# Shaping a minibinder against a PIN domain protein

The target is a PIN domain-containing protein from the Terrabacteria group.

Target sequence: MTKIILLDSTPVGLIINPKANLLAKKCQEWFKTLFERGYDVILSEIVDYEIRRELLRANKLSGIRKLNQLKYELIYLPITTEVMLKAAELWAEVRKKGKPTADNKALDGDVILTAQAVLLQENDYEIIIVTSNIKHFSMFVDAREWKNV

Starting binder: SENELIKEIFDILPVDLTEEEKRRLADLLRLYFFIALSGSDSQFKGVLESLFSFIYQYAKKLAKEYPDKNIDINKTFNKIAKKLKDKLEEKRKQ

Computed backbone of the complex, before any changes:
Amino acid sequence: MTKIILLDSTPVGLIINPKANLLAKKCQEWFKTLFERGYDVILSEIVDYEIRRELLRANKLSGIRKLNQLKYELIYLPITTEVMLKAAELWAEVRKKGKPTADNKALDGDVILTAQAVLLQENDYEIIIVTSNIKHFSMFVDAREWKNV
Amino acid sequence: SENELIKEIFDILPVDLTEEEKRRLADLLRLYFFIALSGSDSQFKGVLESLFSFIYQYAKKLAKEYPDKNIDINKTFNKIAKKLKDKLEEKRKQ
């Protein structure tokens, strides 16, 4: 079974960044290698939402166009009712263990992304979440920084 | 069945894929099928667009890898996309 990468907001932000920043260029080159290395890459709807709302707030139309292009280039994983029901379960579980990933009143994007990954794992897919915040995901899913994939 | 559709797609491709290439493409197509059939009508259309984008890029990749074959990218894409769309819409009605 091919390993599947779910991208968190930080690597997606680097991938779509139009600036000639060294970190973004290295991440973009890394991203281009993934398909040939046998990975399939998912853009999750929760990550699309998190990046899109900030690009819209900041009026960054070129960023929106790059995000739209990425959405067509990658496997796009929508948020379903099943995802949200799973996310509620995971949200409660992390708080019972004293390891919350967001404020009680905030939309918890990390728990929703974890739920999208867990539902795929329950269907026998091998998932890696690529993130800068490994601790938020590692209870449930293999989580790695992009430099370590 | 999905296996029959996947075999038909292999037959449409203007090149003979290795067994590893067939396995990889089949696994990816099954993932798209799983995701496409999991959500609302609106979400289905979105996943289908993503799948078509992948198929188009795959046809382009084959054209680059086999320049001597003179692969018609649009013809290859249109044949595969039609079969995928017809089958997925059929399965969604079930």
């Amino acid at each position: 079974m091919t390993k599947i990468i779910l991208l968190d907001s930080t690597p997606v932000g680097l991938i779509i960044n139009p600036k000639a920043n060294l970190l973004a260029k290295k991440c973009q080159e890394w991203f281009k290698t993934l398909f040939e290395r046998g990975y399939d890459v998912i853009l999750s709807e929760i990550v699309d939402y998190e990046i899109r709302r900030e690009l819209l707030r900041a009026n960054k139309l070129s960023g929106i166009r790059k995000l739209n292009q990425l959405k067509y280039e990658l496997i796009y994983l929508p948020i379903t009712t099943e995802v949200m029901l799973k996310a509620a379960e995971l949200w409660a579980e992390v708080r019972k263990k004293g390891k919350p990933t967001a404020d009680n009143k905030a939309l918890d994007g990390d728990v929703i992304l974890t739920a999208q990954a867990v539902l795929l794992q329950e269907n026998d897919y091998e998932i890696i979440i690529v993130t800068s915040n490994i601790k938020h995901f590692s209870m449930f899913v293999d989580a790695r920084e992009w430099k370590n994939v | 069945s999905e296996n029959e559709l996947i075999k038909e797609i292999f037959d449409i491709l203007p090149v003979d894929l290795t067994e590893e290439e067939k396995r990889r493409l089949a696994d990816l197509l099954r993932l798209y099928f799983f995701i496409a059939l999991s959500g609302s009508d609106s979400q289905f259309k979105g996943v289908l667009e993503s799948l078509f984008s992948f198929i188009y890029q795959y046809a382009k990749k084959l054209a680059k890898e086999y320049p001597d074959k003179n692969i018609d990218i649009n013809k290859t894409f249109n044949k595969i996309a039609k079969k995928l769309k017809d089958k997925l819409e059929e399965k969604r009605k079930q």

Every structure here is computed, and every effect comes from comparing predicted interfaces rather than from measurement.

## Helices 1 and 3

What happens when F10I replaces an aromatic ring in the binder's helix 1 with a branched side chain?

Result: The variant scores about level with the starting design, which remains the parent sequence. Neither Phe10 nor Ile10 keeps in contact with the target.

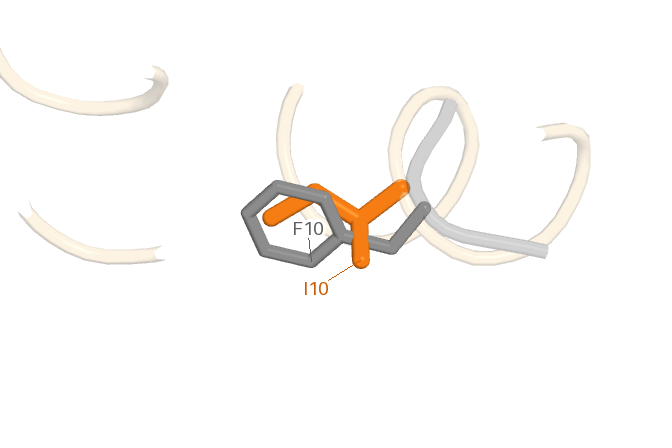
F10I, with the old side chain gray and the new one orange; target residues, blue in close-ups, are too distant to appear here. The close-ups each come from a single predicted structure, whose polar contacts are dashed; only those that persist from model to model count as bonds in the text.

What does S50N, a swap from hydroxyl to amide in helix 3, do?

Result: The modelled interaction gets much stronger, and S50N joins the parent sequence. Ser50 hydrogen-bonds to the backbone of target Leu74, while Asn50 also reaches that of Tyr76. The longer amide, with separate donor and acceptor groups, seems well suited to bridging this stretch of backbone.

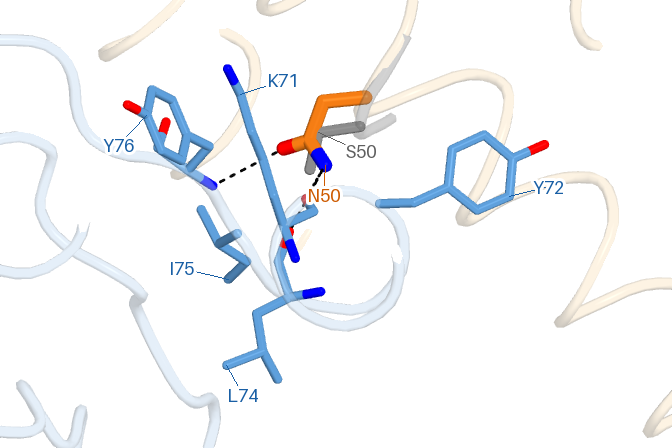
S50N beside target Lys71, Leu74 and Tyr76.

## Around target Pro78 and Ile75

How does the binder respond when I35A shortens a side chain in helix 2?

Result: It is predicted to bind far worse. Ile35 rests against target Leu77 and Pro78, and with alanine the binder cannot be placed reliably. A lone methyl probably leaves this hydrophobic patch uncovered.

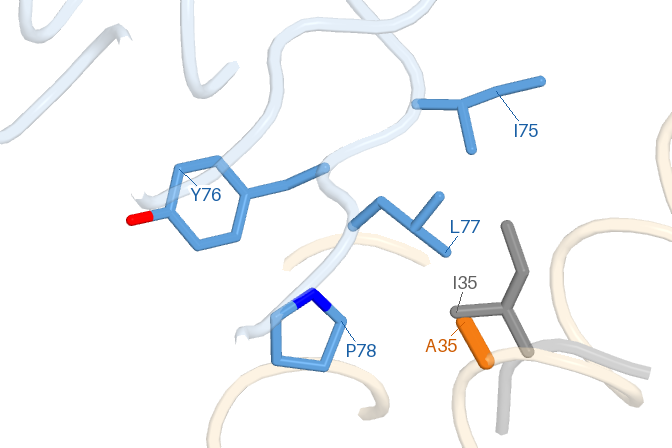
I35A near target Leu77 and Pro78.

What if Q43W puts a large aromatic group in helix 3?

Result: This step scores far below the parent sequence. Gln43 lies against target Pro78 and hydrogen-bonds to the backbone of Ile79. The tryptophan variant has no dependable binding arrangement, so a poor fit of its rigid rings is only an inference.

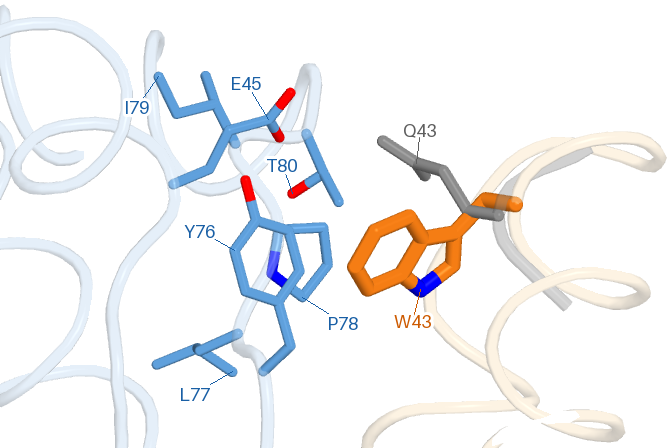
Q43W with target Glu45, Pro78 and Ile79.

What comes of G39V, which adds a side chain in the loop between helices 2 and 3?

Result: Predicted binding is better, and the swap is kept. Gly39 only grazes target Thr80, whereas Val39 settles against Pro78, plausibly giving that ring a better hydrophobic partner. Binder Ile35 and Gln43 give up their own packing against the proline, while binder Arg24 gains contact with target Phe35.

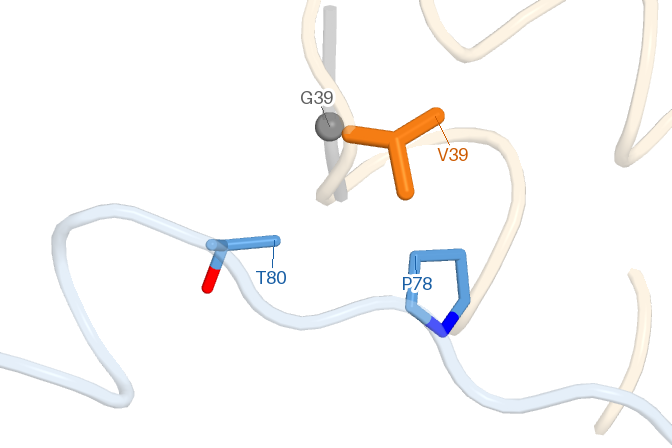
G39V beside target Pro78 and Thr80.

How does valine fare in helix 2, as Y32V?

Result: The modelled interaction gets weaker. Tyr32 leans on target Ile75, which valine appears too short to reach. Binder Leu28 also loses its packing against target Asp40, and new contacts from binder Asp27, Arg30 and Lys61 do not make up the difference.

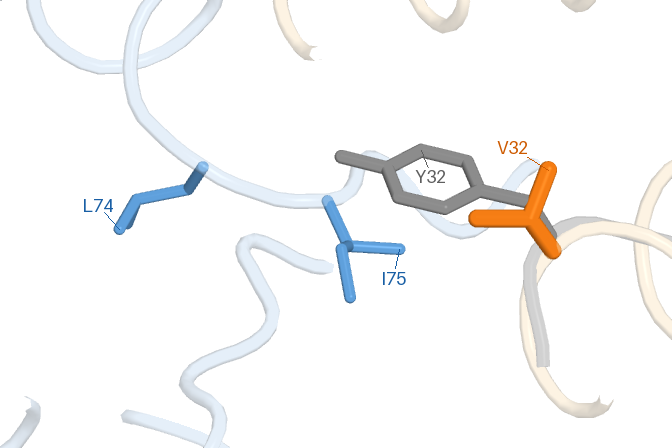
Y32V near target Leu74 and Ile75.

## Along helices 2 and 3

What follows when N50T offers a branched alcohol in place of the amide in helix 3?

Result: The design is predicted to bind much worse. In the current parent sequence, Asn50 hydrogen-bonds to the backbone of target Lys71, Leu74 and Tyr76, and also packs against Tyr76. Thr50 merely brushes Lys71 and Tyr76, suggesting that polarity is of little use without the reach.

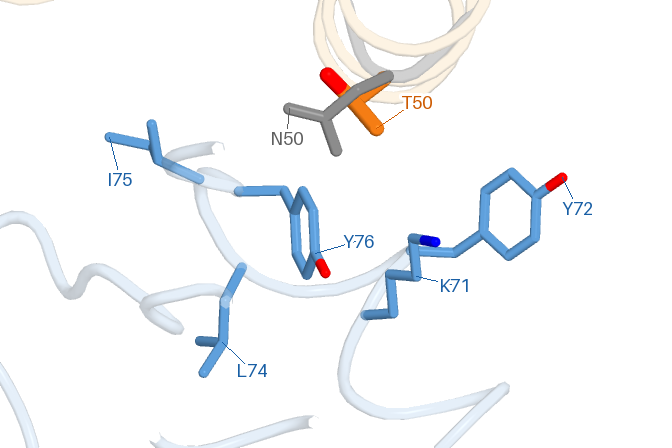
N50T facing target Lys71, Leu74 and Tyr76.

Does S38N, at the end of helix 2, make a difference?

Result: Predicted binding hardly moves, so serine stays. Both residues only skim target Thr80. Elsewhere, target Thr2 gains packing from binder Asp27 and loses its hydrogen bond with binder Arg23.

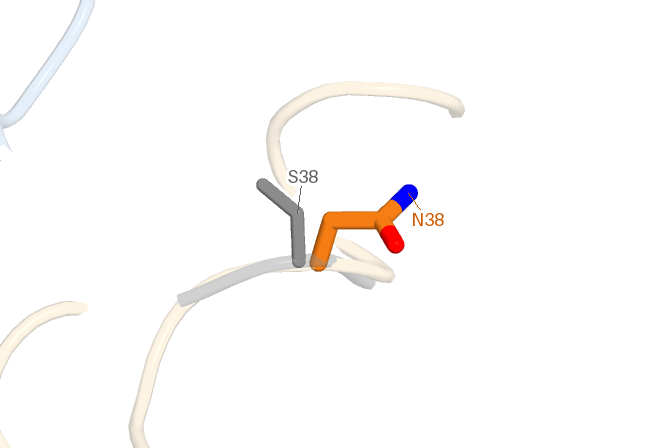
S38N, with no target residue near enough to be drawn.

What if N50I makes binder position 50 hydrophobic?

Result: The variant scores below the parent sequence. Ile50 nestles against target Lys71, Tyr72 and Tyr76, but its side chain cannot form hydrogen bonds. Packing seems to repay only part of what the amide supplies.

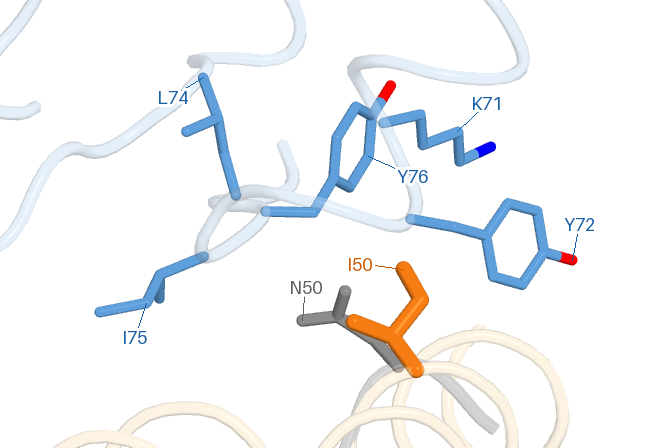
N50I among target Lys71, Tyr72 and Tyr76.

What is the effect of R23A, which removes a positive charge from helix 2?

Result: The modelled interaction is about as strong as before, and the swap is not adopted. Arg23 hydrogen-bonds to target Thr2, while alanine has no lasting contact. This bond near the target's chain end appears dispensable.

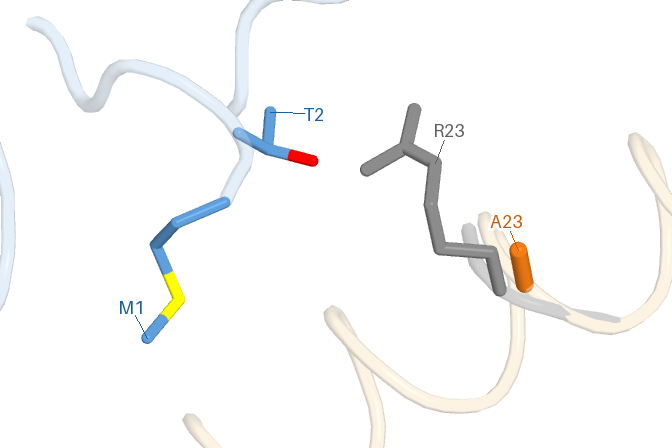
R23A next to target Met1 and Thr2.

How does N50L do, with a hydrophobic side chain that branches where asparagine does?

Result: It is predicted to bind worse. Leu50 trades the backbone bonds for packing against target Lys71, Tyr72 and Tyr76. Binder Val47 also loses contact with target Pro78, and binder Ser53 its bond to target Tyr72. A similar outline apparently cannot stand in for the amide's chemistry.

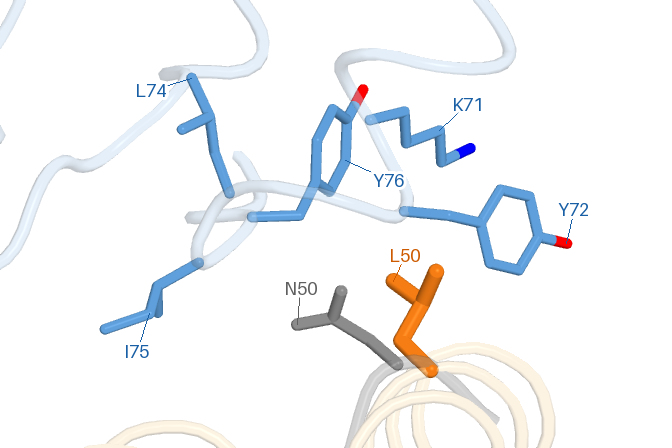
N50L alongside target Lys71, Tyr72 and Tyr76.

What about Q43Y, which gives helix 3 a ring tipped with a hydroxyl?

Result: The modelled interaction gets much weaker. Tyr43 keeps the bond to the backbone of target Ile79 and adds packing against Pro78, so its own contacts do not explain the drop. Elsewhere, binder Arg23 loses its bond to target Thr2, and binder Val47 its contact with target Pro78. Together with Q43W, this suggests that aromatic bulk here disturbs how the binder sits.

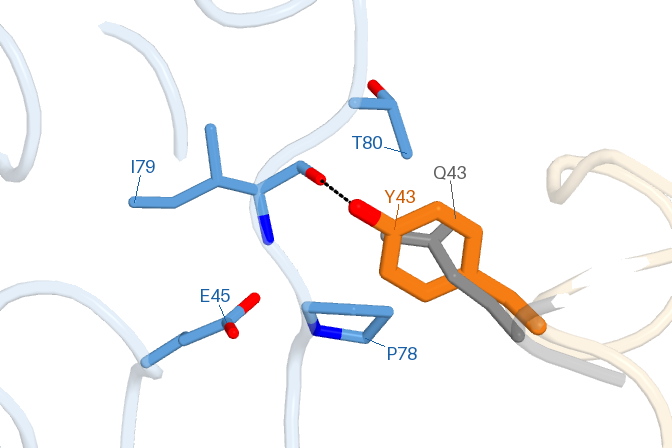
Q43Y near target Pro78 and Ile79.

## Helix 2 and the surface opposite

What happens when F34S exchanges a phenyl ring for a small polar group?

Result: This step scores below the parent sequence. Phe34 spans target Leu120, Asn123 and Tyr125, whereas Ser34 reaches only Tyr125. The breadth of the ring is probably what suits this patch.

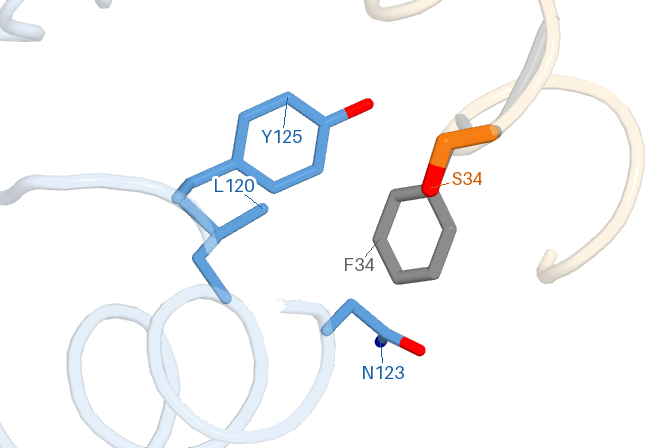
F34S opposite target Leu120, Asn123 and Tyr125.

How does L28R, a swap from hydrocarbon to positive charge, turn out?

Result: The modelled interaction gets stronger, and L28R is carried forward. Like leucine, Arg28 lies against target Asp40 and Ile75, but it adds a salt bridge to Asp40. Its long stem likely preserves the packing while its tip pairs with the acid. Meanwhile, binder Asp27 gains packing against target Thr2, and binder Arg24 and Val47 lose theirs against target Phe35 and Pro78, respectively.

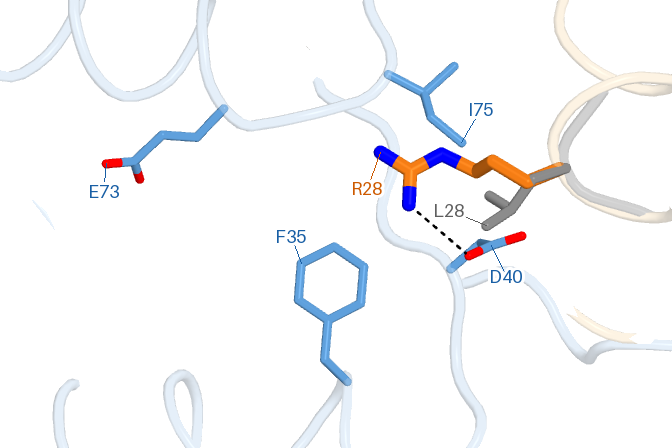
L28R with target Asp40 and Ile75.

What does S38H do by placing an imidazole ring at the end of this helix?

Result: The variant scores about the same and is set aside. His38 makes only glancing contact with target Thr80, as serine does, and with Glu82. None of the residues tried here engages the target firmly.

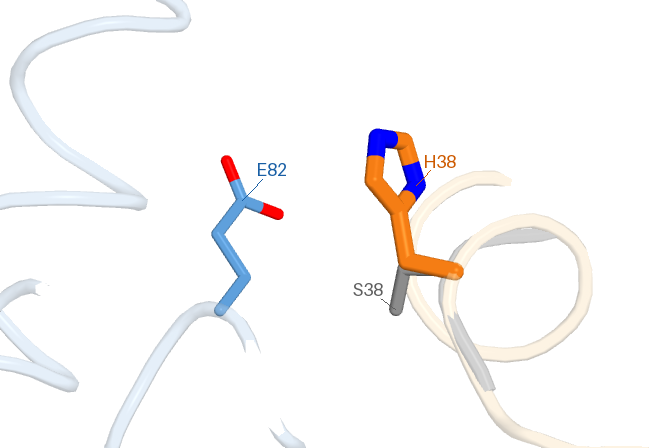
S38H near target Glu82.

## Around target Tyr72

What changes when S53A takes a hydroxyl out of helix 3?

Result: Predicted binding is essentially unchanged, and the parent sequence keeps serine. Ala53 still packs against target Tyr72 but loses the hydrogen bond to its backbone, so that bond seems to contribute little.

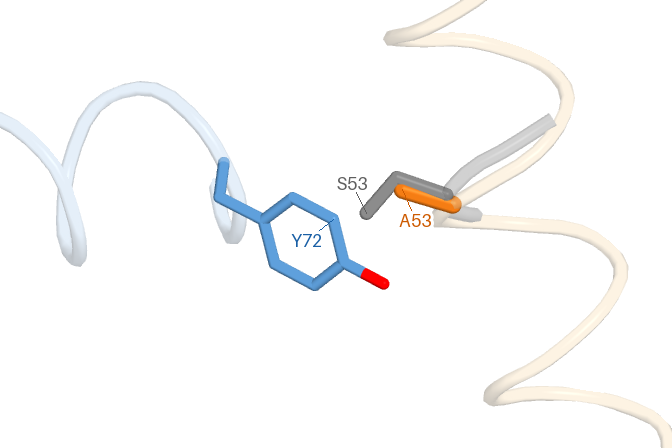
S53A beside target Tyr72.

One turn further along, how does Q57M, from amide to thioether, compare?

Result: It scores roughly level, so glutamine stays. Gln57 scarcely meets target Tyr72, while Met57 lies against Tyr72 and Glu73, and binder Val47 regains contact with target Pro78. Extra contacts need not bring a predicted gain.

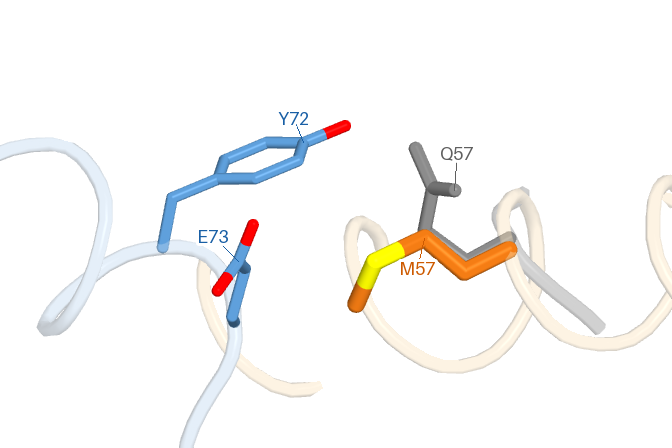
Q57M with target Tyr72 and Glu73.

## Around target Ile4 and Asp40

What if L31K brings a positive charge to the middle of helix 2?

Result: The binder is predicted to bind worse. Lys31 retains leucine's contacts with target Ile4, Ile75 and Tyr125 and forms a salt bridge with Asp40. Binder Arg28, however, loses its own bridge to that acid and bonds to the backbone of target Glu73. The two charges may compete for one partner, and lysine may also pay a price for its hydrophobic surroundings.

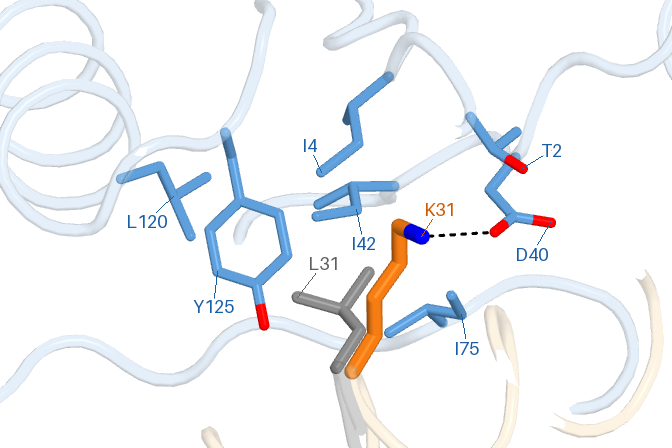
L31K among target Ile4, Asp40, Ile75 and Tyr125.

## The whole interface

The best design in the series carries L28R+G39V+S50N. It scores far above the start, and its interface is predicted with confidence.

Final binder: SENELIKEIFDILPVDLTEEEKRRLADRLRLYFFIALSVSDSQFKGVLENLFSFIYQYAKKLAKEYPDKNIDINKTFNKIAKKLKDKLEEKRKQ

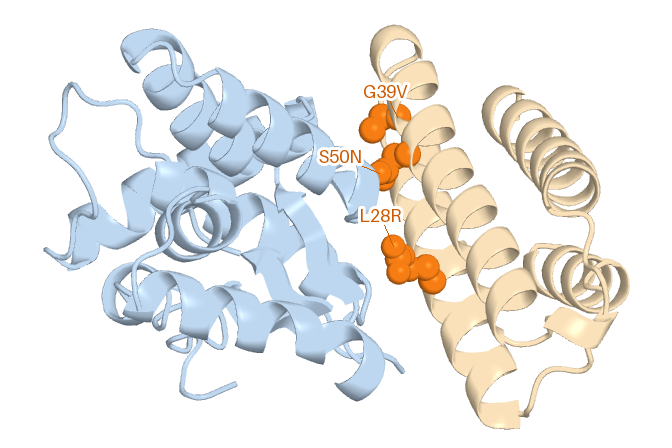
The final complex, with the target pale blue, the binder pale orange and the side chains of L28R+G39V+S50N as orange spheres.

The predictions favor asparagine at binder position 50, bonding to the backbone of target Lys71, Leu74 and Tyr76, and slender glutamine at 43, bonding to that of target Ile79. They also favor arginine at 28, paired with target Asp40.

Around these polar anchors, they favor hydrophobic cover: binder Ile35 and Val39 over target Leu77 and Pro78, binder Leu31 and Tyr32 around target Ile75, and binder Phe34 across target Leu120, Asn123 and Tyr125. Binder positions 10, 23, 38, 53 and 57 tolerate the swaps tried.

On the same computed evidence, a binder should avoid small side chains at 32, 34 and 35, aromatic rings at 43, short alcohols or branched hydrocarbons at 50, and lysine at 31 alongside Arg28.